Engineer: The target is 50S ribosomal protein L22 from Candidatus Nasuia deltocephalinicola: MFFYYSFKNINVSLKKIKNFSYIILKFSNYLFEILFYLNFYFNKSSFILKKIFFYVLNDLKNKKKFFLNYYIDSLIFSKGNLYKRFNYRAKGKTDIILKKFCNIFLIIKI

The starting minibinder is: SLEEIKKKYEKVVKKIDQEGNIIKVKIDKKKLKELSNARGEYAEEELWDQAEQLAYVIVRYLEKEGELIKDVKMKKEKDEIIIEIIKQ

Co-folded model of the target and the binder:
Amino acid sequence: MFFYYSFKNINVSLKKIKNFSYIILKFSNYLFEILFYLNFYFNKSSFILKKIFFYVLNDLKNKKKFFLNYYIDSLIFSKGNLYKRFNYRAKGKTDIILKKFCNIFLIIKI
Amino acid sequence: SLEEIKKKYEKVVKKIDQEGNIIKVKIDKKKLKELSNARGEYAEEELWDQAEQLAYVIVRYLEKEGELIKDVKMKKEKDEIIIEIIKQ
Repeated sequence: MFFYYSFKNINVSLKKIKNFSYIILKFSNYLFEILFYLNFYFNKSSFILKKIFFYVLNDLKNKKKFFLNYYIDSLIFSKGNLYKRFNYRAKGKTDIILKKFCNIFLIIKI
Repeated sequence: SLEEIKKKYEKVVKKIDQEGNIIKVKIDKKKLKELSNARGEYAEEELWDQAEQLAYVIVRYLEKEGELIKDVKMKKEKDEIIIEIIKQ
């Protein structure tokens, strides 16, 4: 049984979260074990994945098909929007700040 | 085995005891708080959630070894969170 989740335009670079997720998924594909490990990392990617997996867990609980056997089948990242932000400075100079976004696709297996 | 579980999580697991069909896992609340990213006024609730996640991890490990698990209970004590895993 498979459950599909899509999270579009998350404010993190694809490279950063993809590299971090590879490290985490190397330890386990069991959802509760991944969640447990995420509590011991302090970077932006860990907090994003922690939020995503908590949302997924709560959604699965609401479908009344609980319990313990949730595994990550696939975690896929794609490039999201690139946002240019103009920082207007004195003397007519303009800085361009690039905001990178990422799309995250998750398949949970039972 | 319980010895493998204790070694894997030794940074936050104080002790694992088995009396008959009951496995007691004692989590060091101070160590868990020290190592984890739990912060602010909801830190205690987060630590409880972390212990629950570990309880499910241990149950899954035991089931992979062929154990049949009847129930899982958790208790909060002064300096510990105690996970009780009840086998069939």

Analyst: All structures and binding effects here are computed predictions, not measurements.

Engineer: Would arginine in place of the binder's Ser36, leucine in place of Tyr56 and threonine in place of Lys64 improve it?

Analyst: Probably not; it looks far worse. In the parent, Ser36 rests against target Phe40, Tyr56 against Phe32 and Leu68, and Lys64 grazes Tyr71. The candidate has no reliable predicted placement, so no single swap can be blamed.

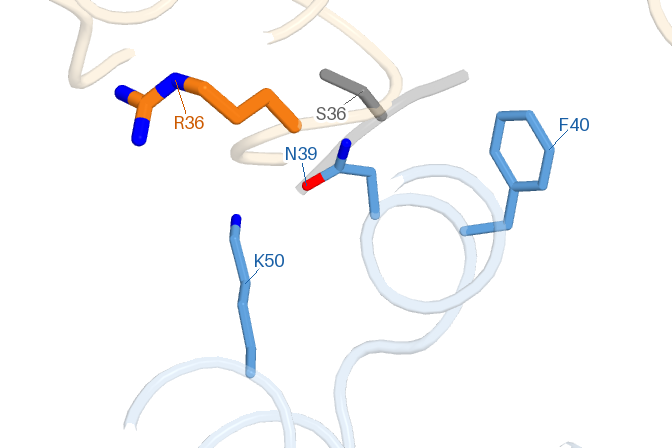
Arginine replacing Ser36 near target Asn39, Phe40 and Lys50, with the old side chain gray, the new one orange and target residues blue. The close-ups each come from a single predicted structure, whose polar contacts are dashed; only those that persist from model to model count as bonds in the text.

Engineer: Does glycine in place of Asn37 improve the fit?

Analyst: No, predicted binding worsens sharply. This loop asparagine hydrogen-bonds to the target's backbone at Leu38, Asn39 and Tyr41, and to its Lys50. Glycine only brushes target Phe42, and binder Glu46 loses its salt bridge to Lys50. This parent seems to depend on that polar network.

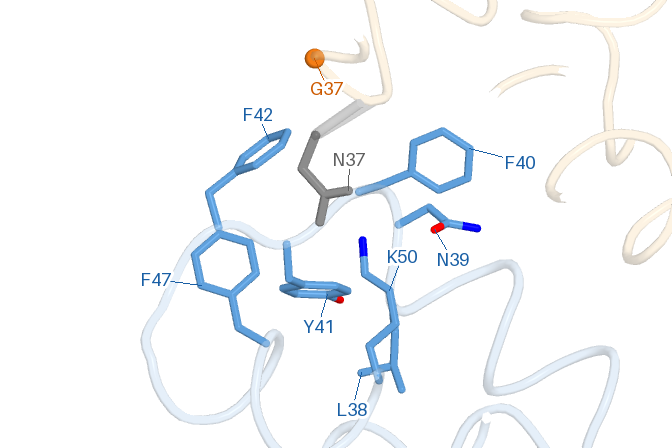
Glycine replacing Asn37 beside target Leu38 through Phe42, Phe47 and Lys50.

Engineer: With leucine in place of Gln53, arginine in place of Leu54 and glycine in place of Tyr56, should we expect improvement?

Analyst: No, expect a steep decline. Leu53 cannot make glutamine's hydrogen bonds to target Asn39 and the Phe36 backbone. Arg54 still meets Phe36, but Gly56 gives up most of the packing on target Phe32 and Leu68. The binder shifts, and its Lys8 and Tyr9 lose their bonds to target Glu33.

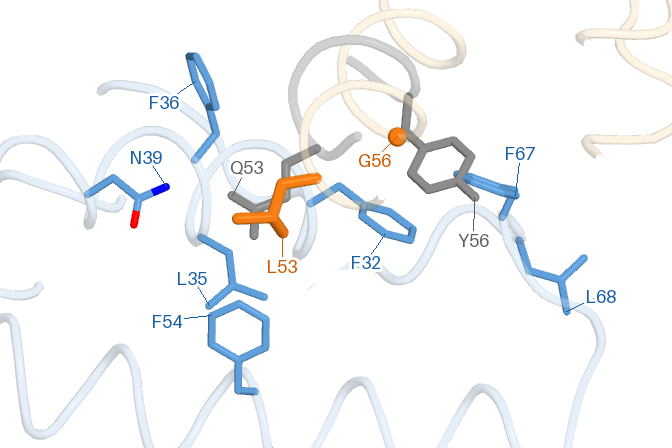
Leucine replacing Gln53 and glycine replacing Tyr56 near target Phe32, Phe36, Asn39 and Leu68.

Engineer: Any binding penalty from phenylalanine in place of Leu35?

Analyst: Yes, a large predicted penalty. Either side chain reaches target Phe40 from the binder's second helix, but binder Asn37 now loses hydrogen bonds to the target backbone. The bulkier ring may displace the neighboring loop.

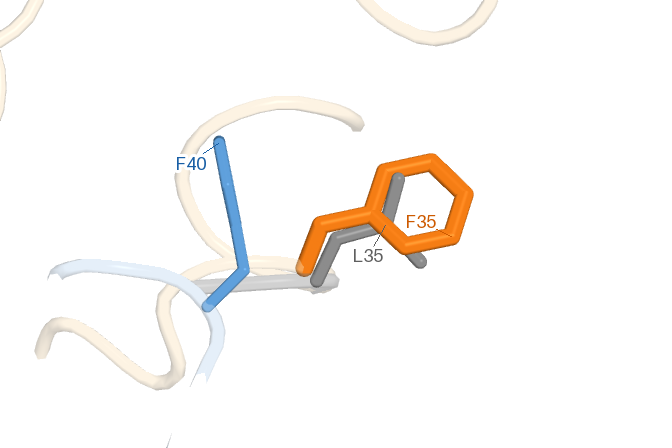
Phenylalanine replacing Leu35 beside target Phe40.

Engineer: Are phenylalanine in place of Leu35, glutamine in place of Ser36 and lysine in place of Arg60 likely to make the binder stickier?

Analyst: No, likely far less sticky. The first two positions normally contact target Phe40, while Arg60 lies against Tyr30 and hydrogen-bonds to Tyr71. No trustworthy bound structure emerges. Phe35 is costly alone, so this says little about the other swaps.

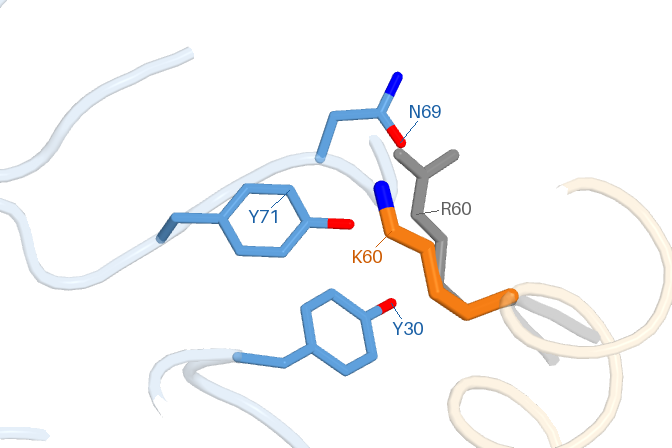
Lysine replacing Arg60, overlaid on the parent's pose near target Tyr30, Asn69 and Tyr71.

Engineer: Does valine in place of Leu32 give the target a stronger partner than the parent?

Analyst: No, a weaker one is predicted. Leucine reaches target Phe40, whereas valine makes no lasting contact. Being one carbon shorter, it probably falls short of the ring.

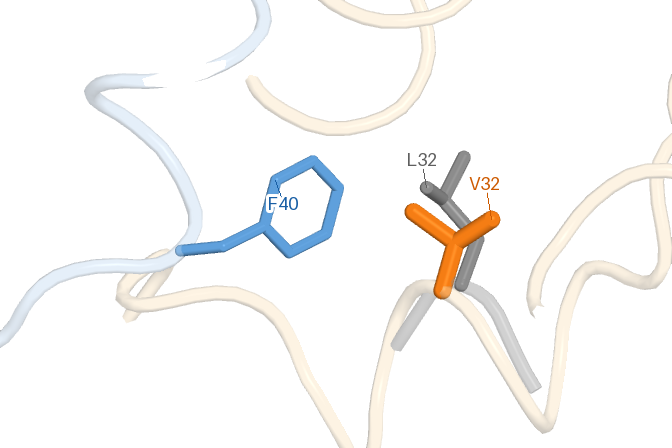
Valine replacing Leu32 near target Phe40.

Engineer: Would isoleucine in place of Arg60 make the binder better?

Analyst: Probably, yes. This third-helix position gives up its hydrogen bond to target Tyr71, but keeps Tyr30 and adds Leu68. Binder Val59 also reaches Leu68, and binder Tyr61 hydrogen-bonds to target Glu33. A compact hydrocarbon seems to suit this oily patch better than a long, charged chain. This candidate becomes the parent.

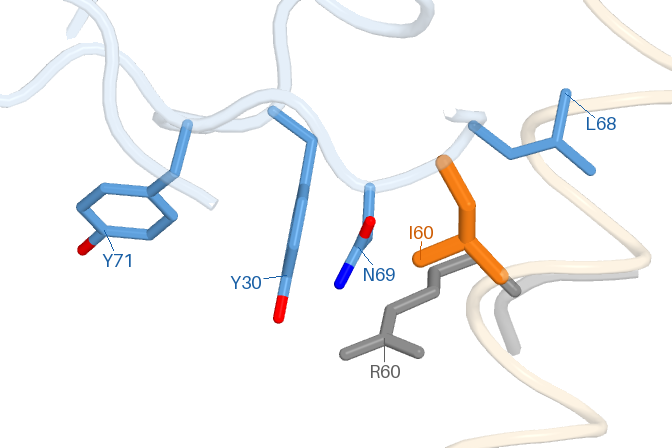
Isoleucine replacing Arg60 among target Tyr30, Leu68, Asn69 and Tyr71.

Engineer: Does phenylalanine in place of Val57 improve complementarity?

Analyst: No, modelled binding worsens. Valine sits against target Phe32 and Glu33. The ring keeps Glu33 but trades Phe32 for Tyr30, and binder Asn37 loses backbone hydrogen bonds. The site may be too tight for so large a group.

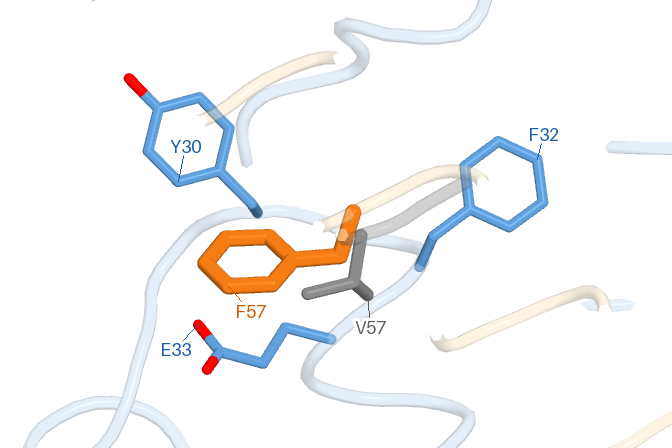
Phenylalanine replacing Val57 near target Tyr30, Phe32 and Glu33.

Engineer: If we put isoleucine in place of Arg39, tyrosine in place of Gln53 and phenylalanine in place of Leu54, should the binder improve?

Analyst: No, expect a decline. Ile39 drops arginine's contact with target Phe42, while Phe54 stays on target Phe36. Tyr53 meets target Phe32, Leu35 and Leu57 but lacks glutamine's hydrogen bonds. That loss is a plausible cause, though it is not isolated here.

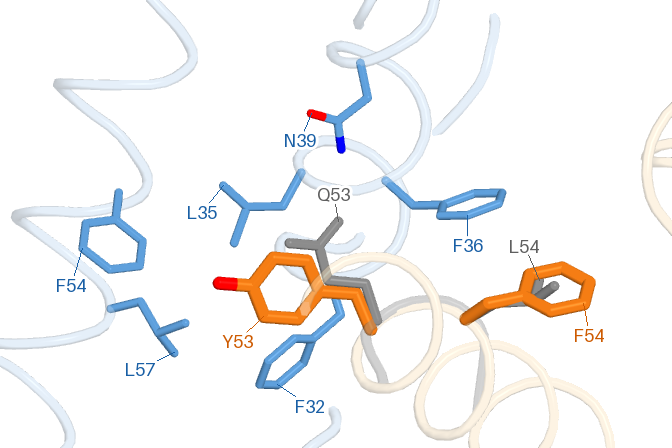
Tyrosine replacing Gln53 and phenylalanine replacing Leu54 near target Phe32, Leu35, Phe36 and Asn39.

Engineer: Any binding penalty from leucine in place of Ile60?

Analyst: None predicted, and no bonus either. Leucine keeps target Tyr30 and exchanges Leu68 for Asn69. Either branched hydrocarbon appears adequate, and the parent keeps isoleucine.

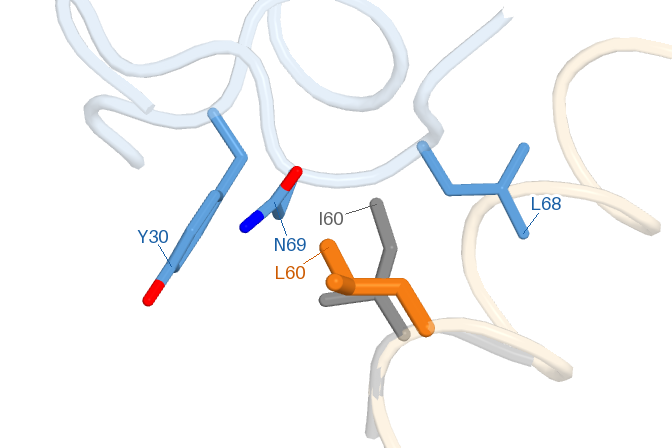
Leucine replacing Ile60 near target Tyr30, Leu68 and Asn69.

Engineer: Are glycine in place of Asn37, isoleucine in place of Gln50 and glutamate in place of Lys78 likely to make it stickier?

Analyst: No, likely unchanged. Gly37 again forfeits the loop's hydrogen bonds, Ile50 covers target Phe36 and Asn39 as glutamine does, and position 78 stays off the interface. Glycine's earlier cost does not recur. Ile50 or the new parent may compensate, but the contacts don't settle it.

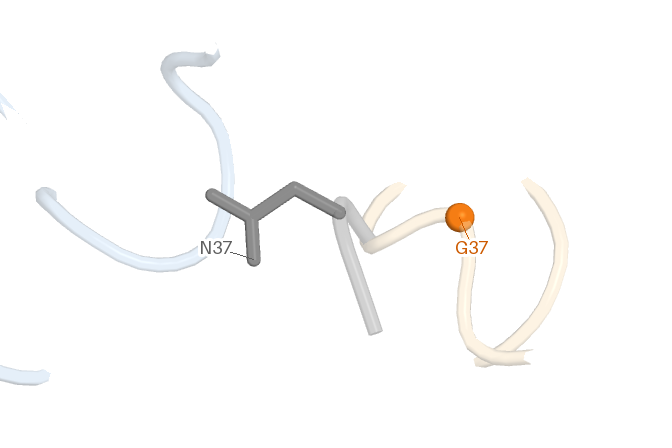
Glycine replacing Asn37, with the parent overlaid on the new pose and no target residue close enough to draw.

Engineer: Does asparagine in place of Gln53 make a stronger partner than the parent?

Analyst: No, a much weaker one in the prediction. Glutamine lies against target Leu35 and Phe36 and hydrogen-bonds to Asn39 and the Phe36 backbone. Asparagine offers the same amide on a shorter stalk, yet only skims the surface and makes neither bond. Reach appears to matter alongside chemistry.

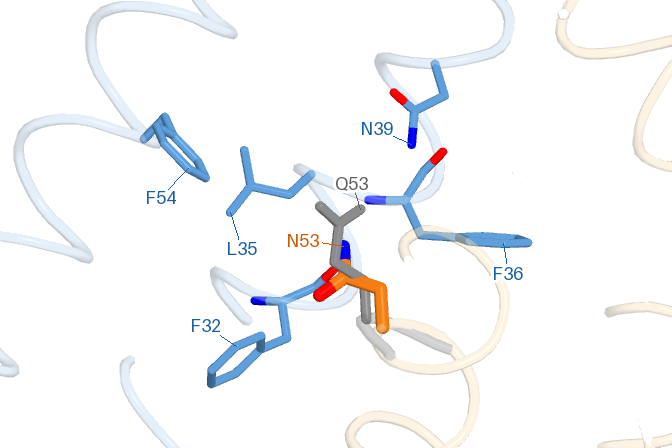
Asparagine replacing Gln53 near target Phe32, Leu35, Phe36 and Asn39.

Engineer: Would leucine in place of Asn37, isoleucine in place of Gln53 and tryptophan in place of Val57 make the binder better?

Analyst: Probably not; it looks far worse, with no dependable bound arrangement. Two hydrogen-bonding amides disappear, and a very large ring replaces the valine beside target Phe32 and Glu33. Any of these could contribute.

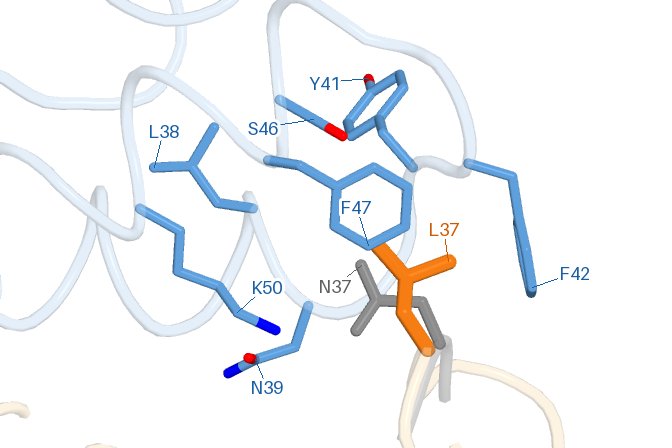
Leucine replacing Asn37, overlaid on the parent's pose near target Leu38, Asn39, Tyr41 and Phe42.

Engineer: Do glutamine in place of Asn37, tyrosine in place of Arg39 and arginine in place of Gln50 improve the fit?

Analyst: No, predicted binding is about the same. Gln37 retains only contact with target Phe42, Tyr39 loses it, and binder Arg50 touches target Asn39 while nearing the like-charged target Lys50. New contacts from binder Lys8 and Tyr9 to target Phe27 may offset this. Asn37's bonds again look dispensable in this parent.

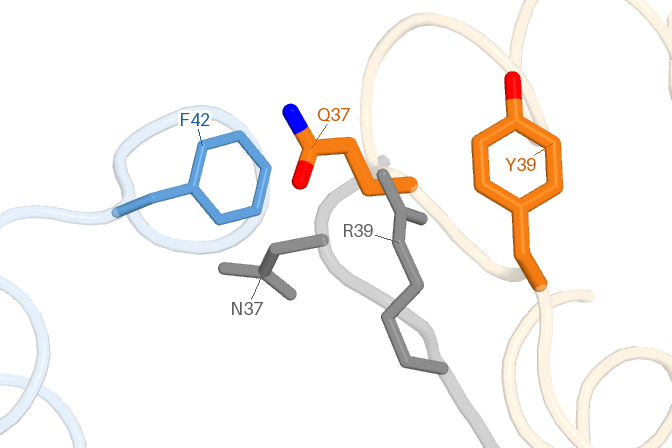
Glutamine replacing Asn37 and tyrosine replacing Arg39 near target Phe42, with the parent overlaid on the new pose.

Engineer: With alanine in place of Leu35, leucine in place of Arg39 and asparagine in place of Tyr56, should we expect improvement?

Analyst: No, expect a decline. Leu39 loses target Phe42. Ala35 still touches target Phe40, and Asn56 still touches Phe32 and Leu68, but these smaller side chains probably bury less hydrophobic surface.

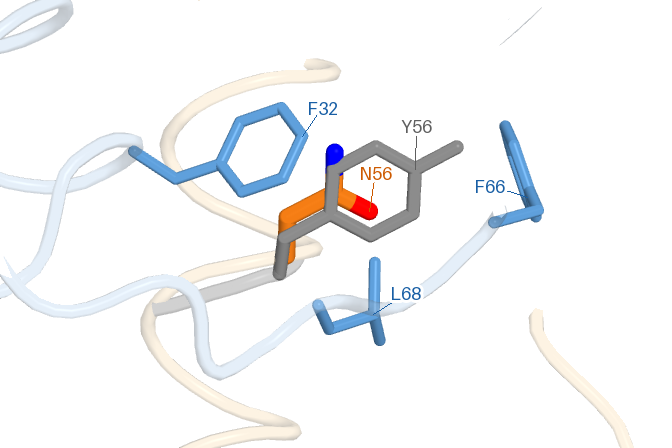
Asparagine replacing Tyr56 near target Phe32, Phe66 and Leu68.

Engineer: Any binding penalty from phenylalanine in place of Tyr9, isoleucine in place of Gln50 and threonine in place of Val57?

Analyst: None; the prediction is a bonus. Phe9, on the first helix, lets go of target Glu33 and Tyr37 but stays on Phe36. Ile50 puts hydrocarbon against Phe36 and Asn39. Thr57, about valine's size, leaves target Phe32 and adds a hydrogen bond to the Glu33 backbone. Together they apparently outweigh lost backbone bonds from binder Asn37, though none earns credit alone. All three carry into the new parent.

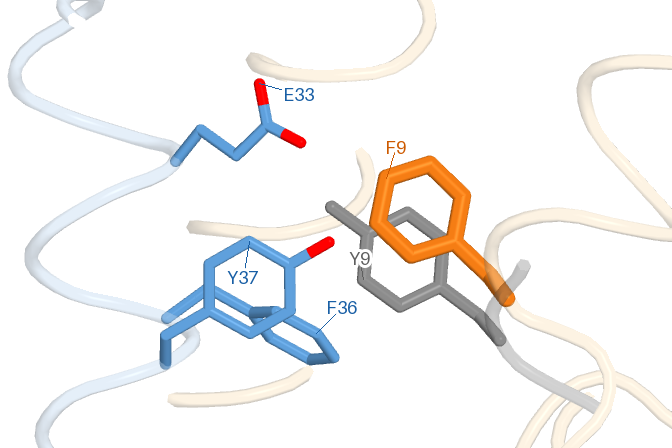
Phenylalanine replacing Tyr9 near target Glu33, Phe36 and Tyr37.

Engineer: Is valine in place of Ala43 likely to make the binder stickier?

Analyst: No, likely unchanged. Neither residue at this third-helix position holds a contact with the target, so the added bulk presumably has nothing to grip.

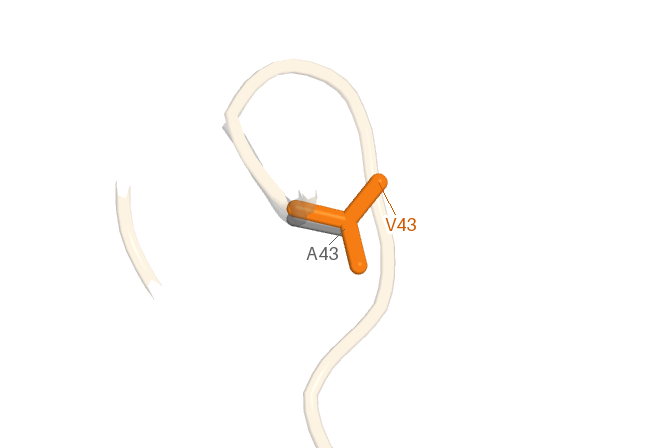
Valine replacing Ala43, with no target residue close enough to draw.

Engineer: Do glutamate in place of Lys15, histidine in place of Tyr61 and isoleucine in place of Val72 make a stronger partner?

Analyst: No, an equivalent one is predicted. His61 preserves tyrosine's hydrogen bond to target Glu33, which may be why it is tolerated. Of the two strand positions, Glu15 stays clear of the target and Ile72 just grazes its Leu68.

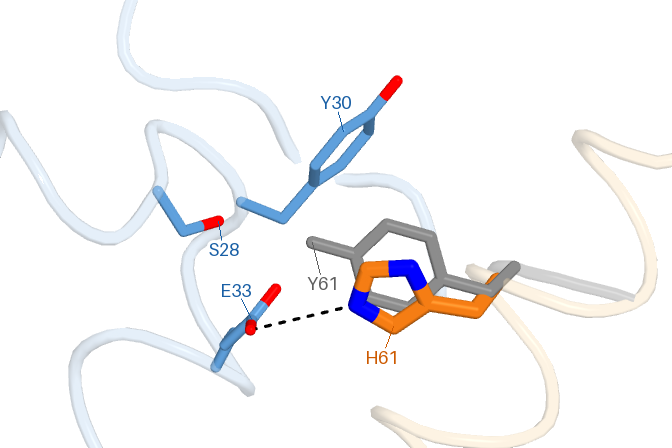
Histidine replacing Tyr61 near target Ser28, Tyr30 and Glu33.

Engineer: Would alanine in place of Val59 make the binder better?

Analyst: Probably not; it looks unchanged. Alanine still touches target Leu68. Binder Ile60 loses target Asn69, while binder Asn37 regains backbone hydrogen bonds, for no net predicted gain. The parent stays.

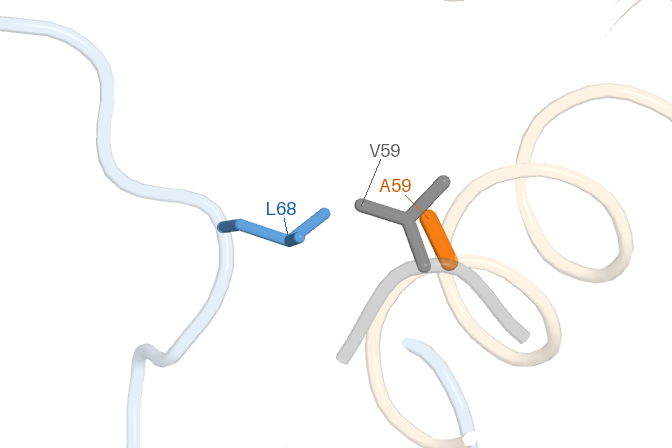
Alanine replacing Val59 beside target Leu68.

Engineer: Which design comes out best overall?

Analyst: The one carrying Phe9, Ile50, Thr57 and Ile60, which has a confidently modelled interface and is predicted to bind better than the start: SLEEIKKKFEKVVKKIDQEGNIIKVKIDKKKLKELSNARGEYAEEELWDIAEQLAYTIVIYLEKEGELIKDVKMKKEKDEIIIEIIKQ

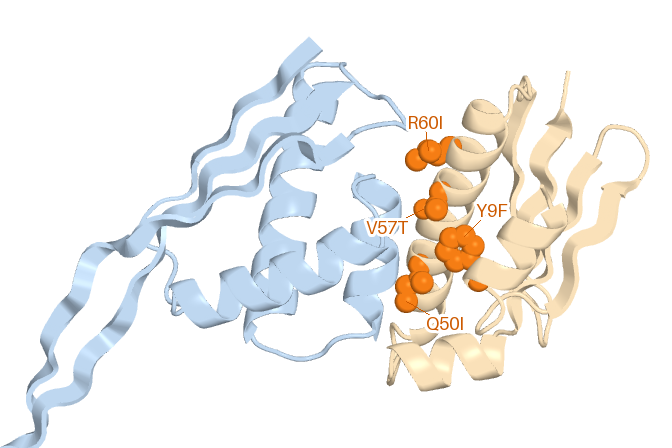
The final complex, with the target pale blue, the binder pale orange and side chains that differ from the start as orange spheres.

Engineer: What does this target want from a binder?

Analyst: The predictions favor hydrophobic cover for its aromatic face, plus a few well-placed hydrogen bonds. On the binder, that means leucines at 32 and 35 against target Phe40; Phe9, Ile50 and Leu54 around target Phe36; Tyr56 over target Phe32 and Leu68; and isoleucine or leucine at 60 against target Tyr30.

Among polar contacts, they favor binder Gln53 for reaching target Asn39 and the Phe36 backbone. Target Glu33 is met by binder Lys8, a small residue such as threonine at 57, and tyrosine or histidine at 61. Binder Asn37 matters in the starting design but seems more negotiable later.

They disfavor large rings at binder positions 35 and 57, and shorter side chains at 32 and 53. Shrinking Tyr56 also looks risky, though that swap never appears alone. Changes away from the interface offer no predicted gain.